# Shaping a minibinder against a Gilvibacter SmpA/OmlA domain protein

The target, a lipoprotein SmpA/OmlA domain-containing protein from an unclassified Gilvibacter: MKINFNILVLFFVFNNCTGQFNSDNWKNASSAIESRDNIRKNMVQDLMDNHLKESMTKEQILEMLGTPNNSSTENRVDRKVAKTLPDSLSAKKIVKLPKQDQANRIEELAKWRKAHAETMDLFIYNIGWAEMDPVFLYVRFEDSKVIDYWTGK

The starting minibinder: MSKYLSRRKLIKKAKKYLKELKKEKDKKKKGDIANYLLILIIAAMDNGIYGQELEDFFNEAYKFKKEVQ

Structure prediction before any mutation:
Amino acid sequence: MKINFNILVLFFVFNNCTGQFNSDNWKNASSAIESRDNIRKNMVQDLMDNHLKESMTKEQILEMLGTPNNSSTENRVDRKVAKTLPDSLSAKKIVKLPKQDQANRIEELAKWRKAHAETMDLFIYNIGWAEMDPVFLYVRFEDSKVIDYWTGK
Amino acid sequence: MSKYLSRRKLIKKAKKYLKELKKEKDKKKKGDIANYLLILIIAAMDNGIYGQELEDFFNEAYKFKKEVQ
């Protein structure tokens, strides 16, 4: 059986199609917030699945992904903890209350957020757009080592 | 509460209401605006929209709410 050169070329092209992470392509992609080319967005799932790892250093992330569009310390409720918000504190429930009760419930929410907020050390990368919203890659560090990473709006 | 909420539209709306809140002199109306803005931000969080800018809007609106209580 002869291996056809066209089959080998097609196989090689298929293995390098969109969705595969490439550090140079990531770093060379436009990261302007208004850019809609989605080059980073198209490879970010492969990046998270096969290249990002817990315990990577900031230096390793910079080498792989380049300078983040934003590097900041933020005070946020972790997305997994945010899912534990009591239903009584949701906007859906609060808007149905009389206005005086809304004020009291918002006070409870403010206390809940204060009790569950964490200081997060983040690299934030512009990766593209999902229709009308920009999308970002977040990389969270603790002691200068990756402990979490996710995409979101 | 809108089920179709974009971060960009939210930020624009929040800035508008915060500007109105700062201009308002009537305590009751000021409280109503602050309450609406807080609920708007809570709805955004319920739809998975997070970030330091939303935290800052929440804290500022909450500060005005406390001032008129």

The binder's second and third helices lie against a helical stretch of the target, from A91 to R113, with further contacts near E74 and D133. The binder ends at residue 69, so any higher number belongs to the target. All structures and outcomes here are computed from models of the interface, not measured. Each mutant is compared with the baseline, the best design so far.

## 1. What do Q52→R, E55→F and F58→S do together?

The calculation strongly disfavors them, and the binder cannot be placed reliably. In the baseline, Q52 hydrogen-bonds to the target's N75 backbone, E55 forms a salt bridge with R113, and F58 lies against L109, A110 and R113. Changing all three leaves the cause unresolved.

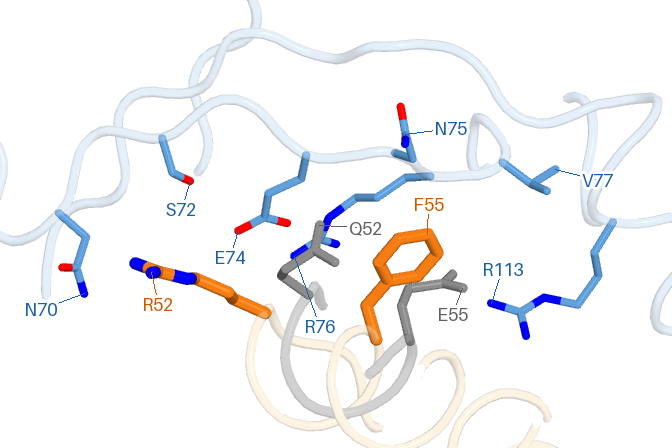
Q52→R and E55→F near target E74, N75 and R113, with old side chains gray, new ones orange and target residues blue. Here and below, any dashes link polar atoms that lie close in one sampled model; only those that persist from model to model count as bonds in the text.

## 2. What happens with N35→I?

The modelled interaction gets much stronger, and this mutant becomes the baseline. Asparagine hydrogen-bonded to the target's Q102, whereas isoleucine rests against Q102 and A103. The binder's Y62 also gains contact with I106. Nonpolar packing appears to be worth more here than the hydrogen bond.

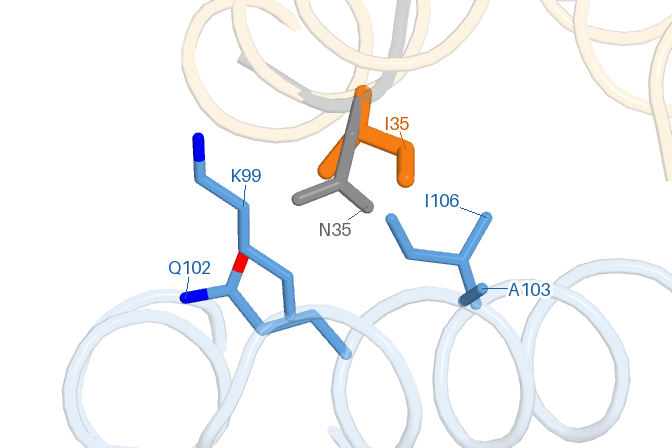
N35→I beside target Q102, A103 and I106.

## 3. How does M45→A fare?

This swap is expected to hurt. Methionine lies against the target's R113, which alanine hardly reaches, and Y62 loses I106. A longer side chain probably helps by covering the arginine's hydrocarbon stem.

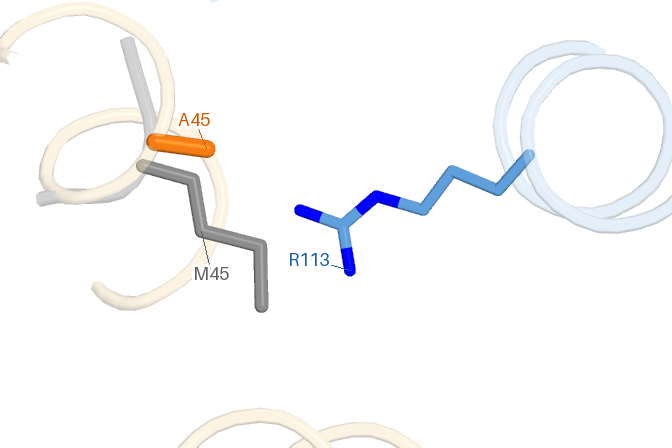
M45→A beside target R113.

## 4. What about M45→F with G51→S?

The predicted interaction is about the same, so the baseline stays. Phenylalanine keeps the contact with R113, consistent with a need for nonpolar bulk. G51 only grazed the target's E74 and R76, and serine makes no lasting contact.

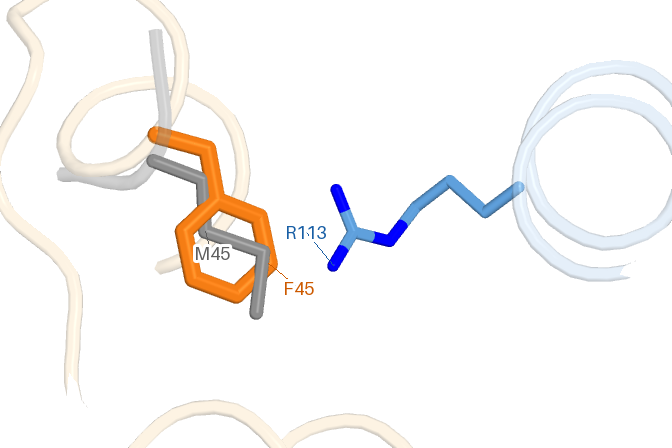
M45→F beside target R113.

## 5. What comes of Y4→F, L38→F and Y62→L?

Together they are expected to hurt badly, and no dependable binding arrangement emerges. Position 4 loses the hydroxyl available to bond with the target's K153, while L38 and Y62, both in contact with I106, change shape. Disrupted packing there is plausible, but no swap is isolated.

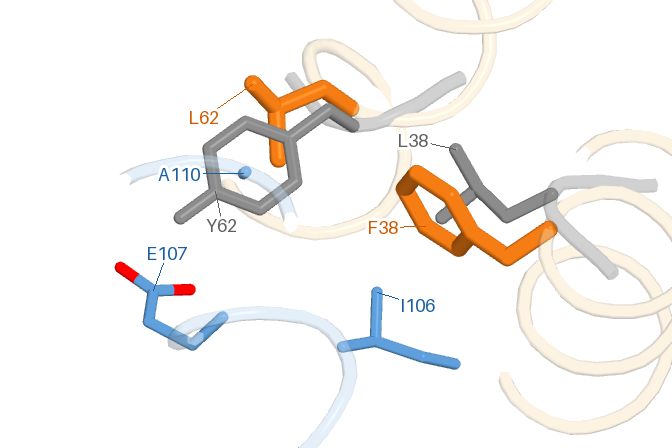
Y62→L and L38→F around target I106, E107 and A110.

## 6. What does D46→V change?

The modelled interaction gets much weaker, and the binder shifts. Aspartate accepted a hydrogen bond from the target's A91 backbone, which valine's side chain cannot do. Valine meets L85 instead, while I42, Q52 and F58 each lose a contact. That bond probably helps hold the binder in register.

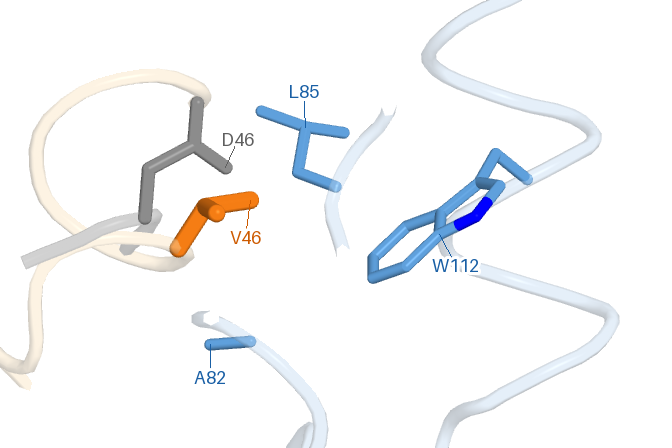
D46→V near target A82, L85 and W112, with the old binder laid onto the new pose.

## 7. How do M1→F, E55→D and Y62→R compare?

The calculation shows no real preference, and the baseline stands. F1 finds the target's V95, and R62 trades contact with I106 for a salt bridge to E107. The shorter D55 loses the bridge to R113, and K65 loses its bond to the A103 backbone. Gains and losses may cancel.

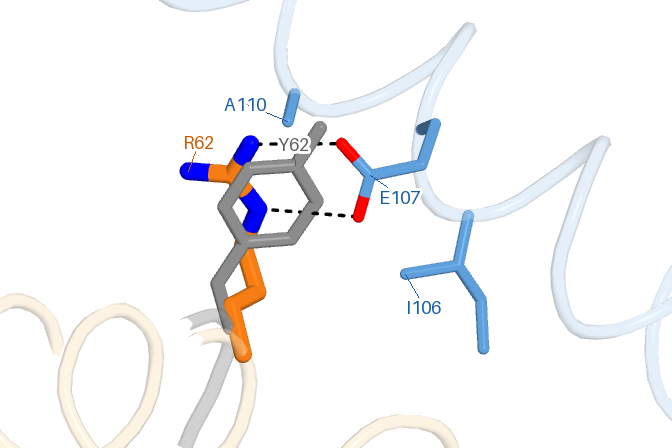
Y62→R beside target I106, E107 and A110.

## 8. What follows from S6→Y, R7→F and I35→F?

This mutant is heavily disfavored by the calculation, which leaves its placement uncertain. S6 only brushed the target, R7 bonded to the K153 backbone, and I35 sat against Q102 and A103. Three new aromatic rings may be too bulky, though their separate effects are unknown.

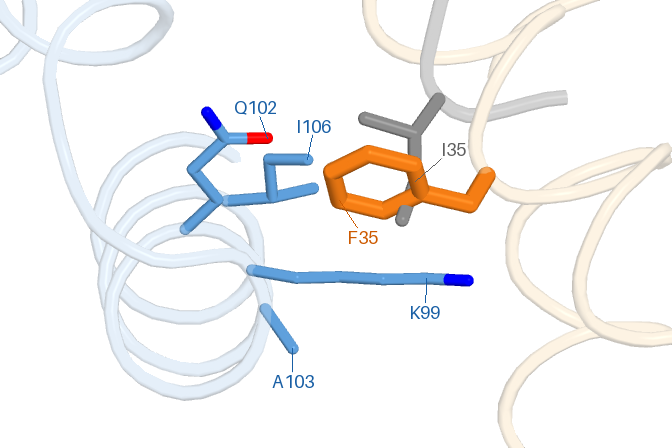
I35→F beside target Q102, A103 and I106.

## 9. What is the effect of S6→I with M45→H?

The pair is expected to hurt considerably. I6 finds no stable partner, and the more polar histidine scarcely meets R113. The binder's S2 and K3 gain bonds to M132 and D133, but R7, Y50 and F58 lose contacts. Poor coverage of R113 may contribute.

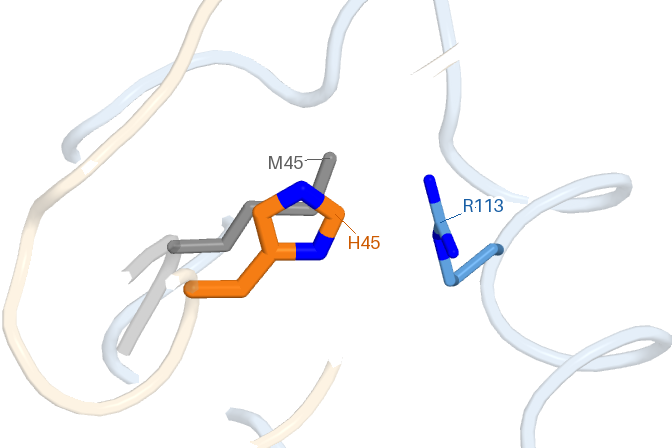
M45→H beside target R113.

## 10. Do R7→L and R8→L make a difference?

The modelled interaction is essentially unchanged, so neither is kept. L7 gives up arginine's bond to the K153 backbone but touches D133, and L8 settles against W129 and P134. Both bond to D133 through their backbones, which may help offset the loss.

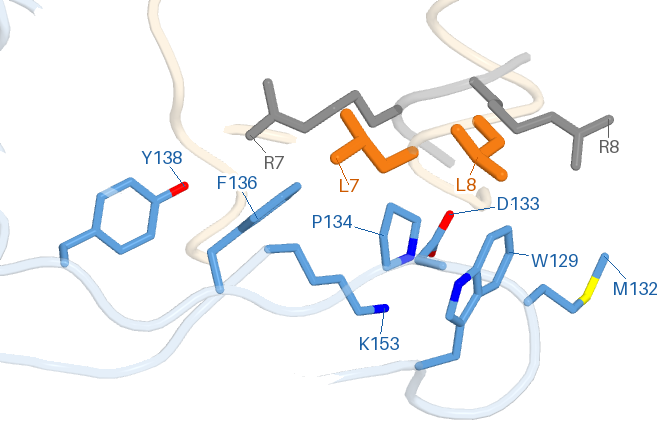
R7→L and R8→L near target W129, D133, P134 and K153.

## 11. What happens when L38→A joins M45→A?

The calculation disfavors this pair sharply, more than M45→A alone. Again A45 hardly reaches R113 and Y62 loses I106. A38 still touches I106, but the extra penalty suggests that leucine's larger surface matters, either against the target or within the binder.

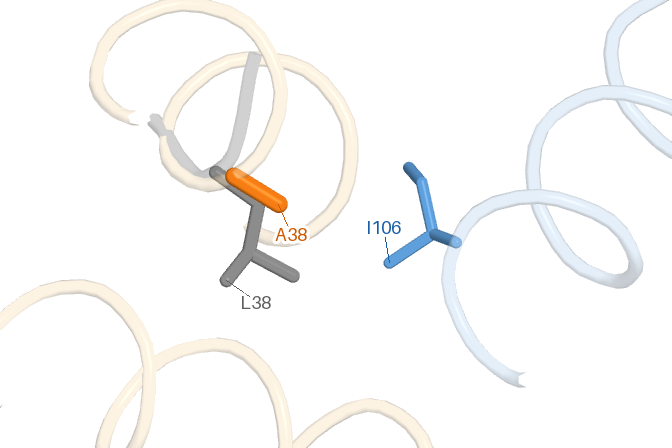
L38→A beside target I106.

## 12. How do L38→V and N47→W fare?

They are expected to hurt greatly, and the model finds no trustworthy fit. Valine is shorter than the leucine that met I106, while tryptophan adds bulk where N47 had no regular target contact. Either could be responsible.

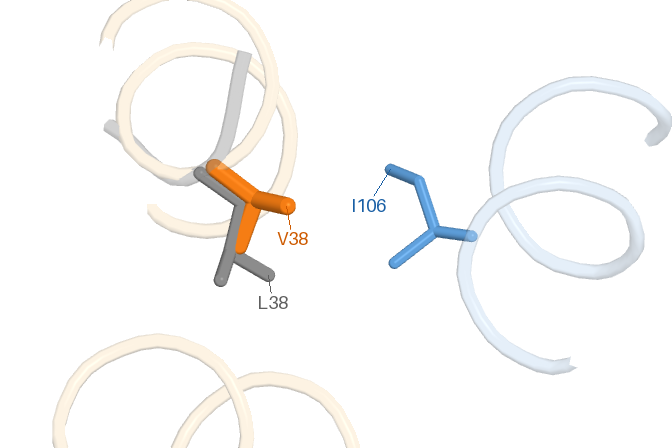
L38→V beside target I106.

## 13. What about I42→V with Q52→M?

The modelled interaction gets weaker. V42 still meets A91 and L109, with one carbon fewer. M52 stays against E74 but lacks glutamine's hydrogen bond to the N75 backbone. Looser packing, the missing bond or both could explain the result.

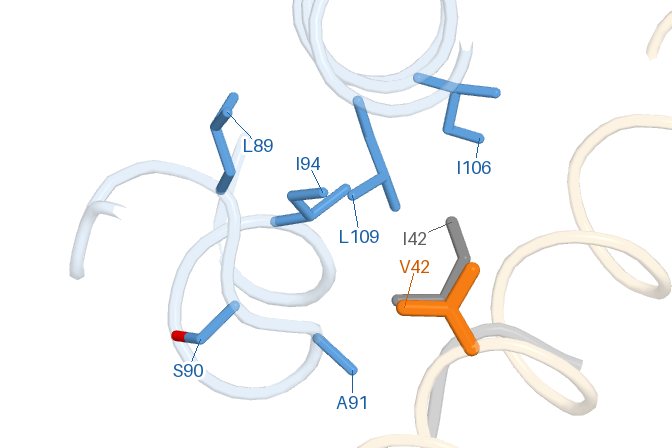
I42→V among target A91, I94 and L109.

## 14. What do Y4→R, K65→L and Q69→R do?

The calculation favors them, and all three enter the baseline. R4 trades a bond to K153 for contact with M132 and a salt bridge to D133, despite lying near K153's like charge. L65 keeps only A103 of lysine's partners. Where Q69 grazed A103, R69 rests on it, bonds to N104 and pairs with E107. The new charge pairs may drive the gain, but none is tested alone.

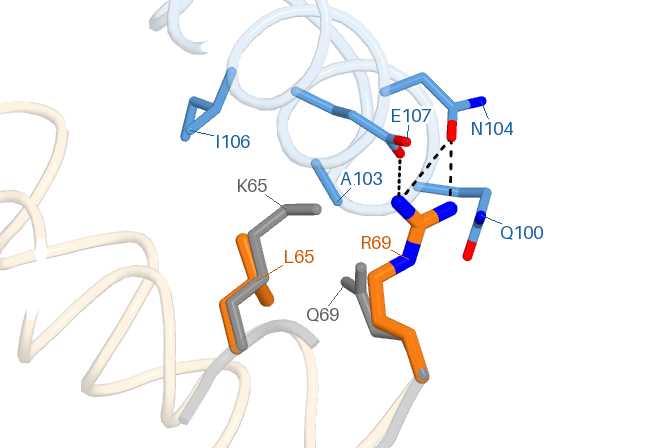
K65→L and Q69→R near target A103, N104 and E107.

## 15. Does I39→L matter?

It makes little predicted difference and is not kept. Leucine preserves the contacts with the target's I94 and V95 and adds I106. This hydrophobic patch seems to accept either isomer.

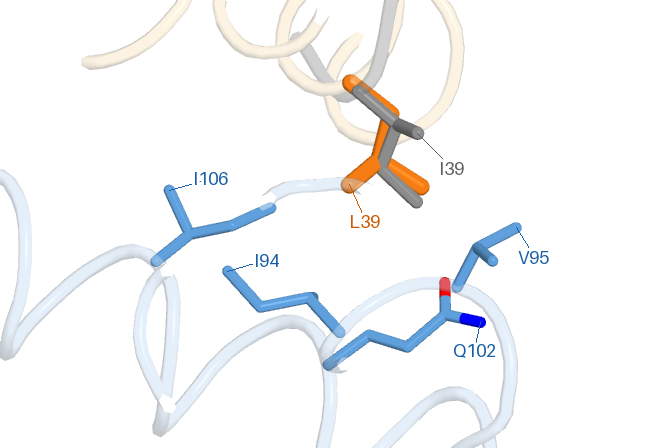
I39→L beside target I94, V95 and I106.

## 16. What comes of R7→Y, I39→F and L65→V?

This combination is expected to hurt. F39 reaches A91, I106 and L109 as well as I94 and V95, but the binder shifts. Y7 lacks arginine's bonds to D133 and K153, V65 moves from A103 to E107, and the R4–D133 and D32–K99 salt bridges disappear. The extra packing apparently fails to repay these losses.

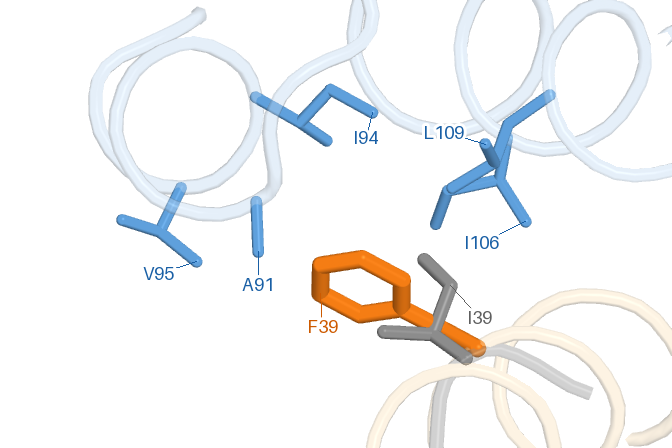
I39→F near target I94, V95, I106 and L109, with the old binder laid onto the new pose.

## 17. How do Q52→N and R69→Y compare?

The modelled interaction gets stronger, and both swaps join the baseline. N52 keeps contact with E74 and adds a hydrogen bond to the T73 backbone. Y69 gives up arginine's links to N104 and E107 and lies against Q100 and A103, while L65 gains I106. The new bond and the aromatic packing could each contribute.

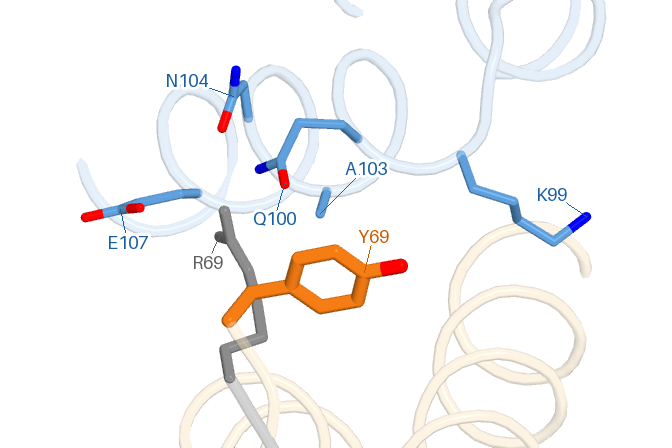
R69→Y near target Q100, A103, N104 and E107.

## 18. What does L65→T change?

The calculation rates it about level, so leucine stays. Threonine loses contact with A103 and I106, but the binder's I35 and I42 pick up those residues and D32 regains its salt bridge with K99. These adjustments may compensate.

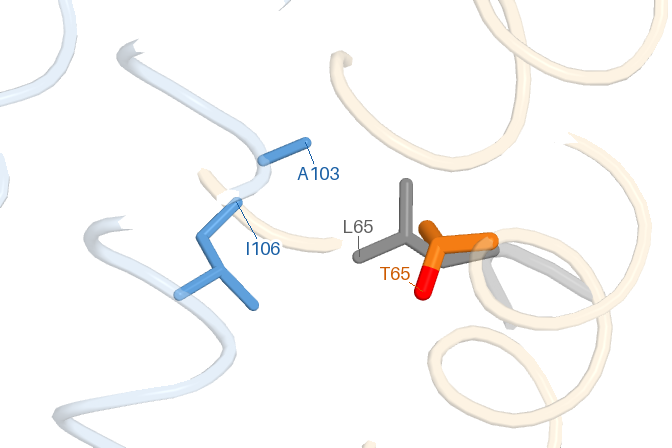
L65→T beside target A103 and I106.

## 19. What is the effect of I35→L with Y62→K?

Predicted binding hardly changes, and the baseline is retained. L35 keeps K99 and Q102 while exchanging I106 for A103. K62 also leaves I106, but keeps A110 and forms a salt bridge with E107, as arginine did in mutant 7.

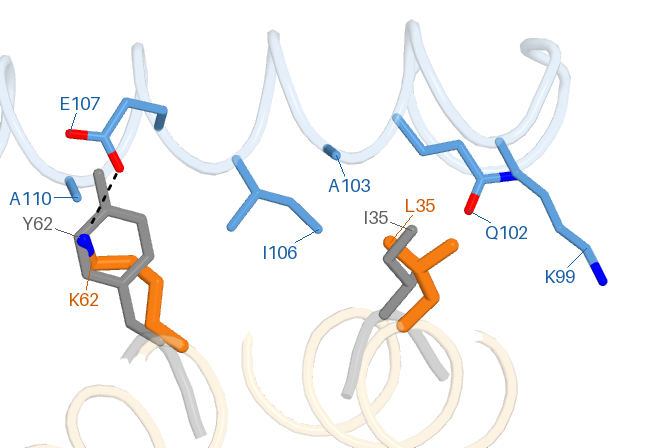
I35→L and Y62→K near target K99, Q102, E107 and A110.

## Which design comes out on top?

Mutant 17 is the overall best, strongly favored over the start and with a confidently modelled interface. It differs by Y4→R, N35→I, Q52→N, K65→L and Q69→Y.

Its sequence: MSKRLSRRKLIKKAKKYLKELKKEKDKKKKGDIAIYLLILIIAAMDNGIYGNELEDFFNEAYKFLKEVY

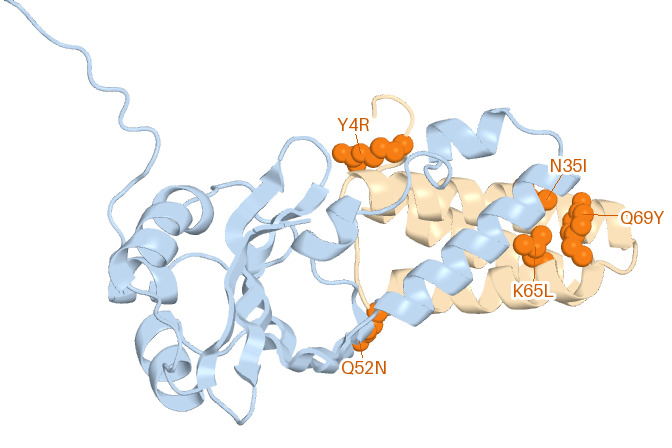
The final complex, with the target pale blue, the binder pale orange and side chains that differ from the start as orange spheres.

## What does this target want from a binder?

The predictions favor a nonpolar face along the target's helical stretch. Binder position 35 suits isoleucine or leucine near Q102, and replacing asparagine there gives the clearest single gain. L38 covers I106, isoleucine or leucine at 39 covers I94 and V95, and I42 meets A91 and L109. Position 45 suits methionine or phenylalanine against R113.

Around that face, the models favor D46 bonding to the A91 backbone and, with evidence only from combined swaps, N52 bonding to the T73 backbone, R4 pairing with D133 and Y69 against Q100 and A103. Position 62 appears to accept tyrosine or a positive side chain facing E107, and 65 is fairly tolerant.

The calculations argue against valine at 46, alanine at 45 and shrinking L38. Mutants adding phenylalanine at 35, 38 or 39 are also disfavored, though each carries other swaps that may share the blame.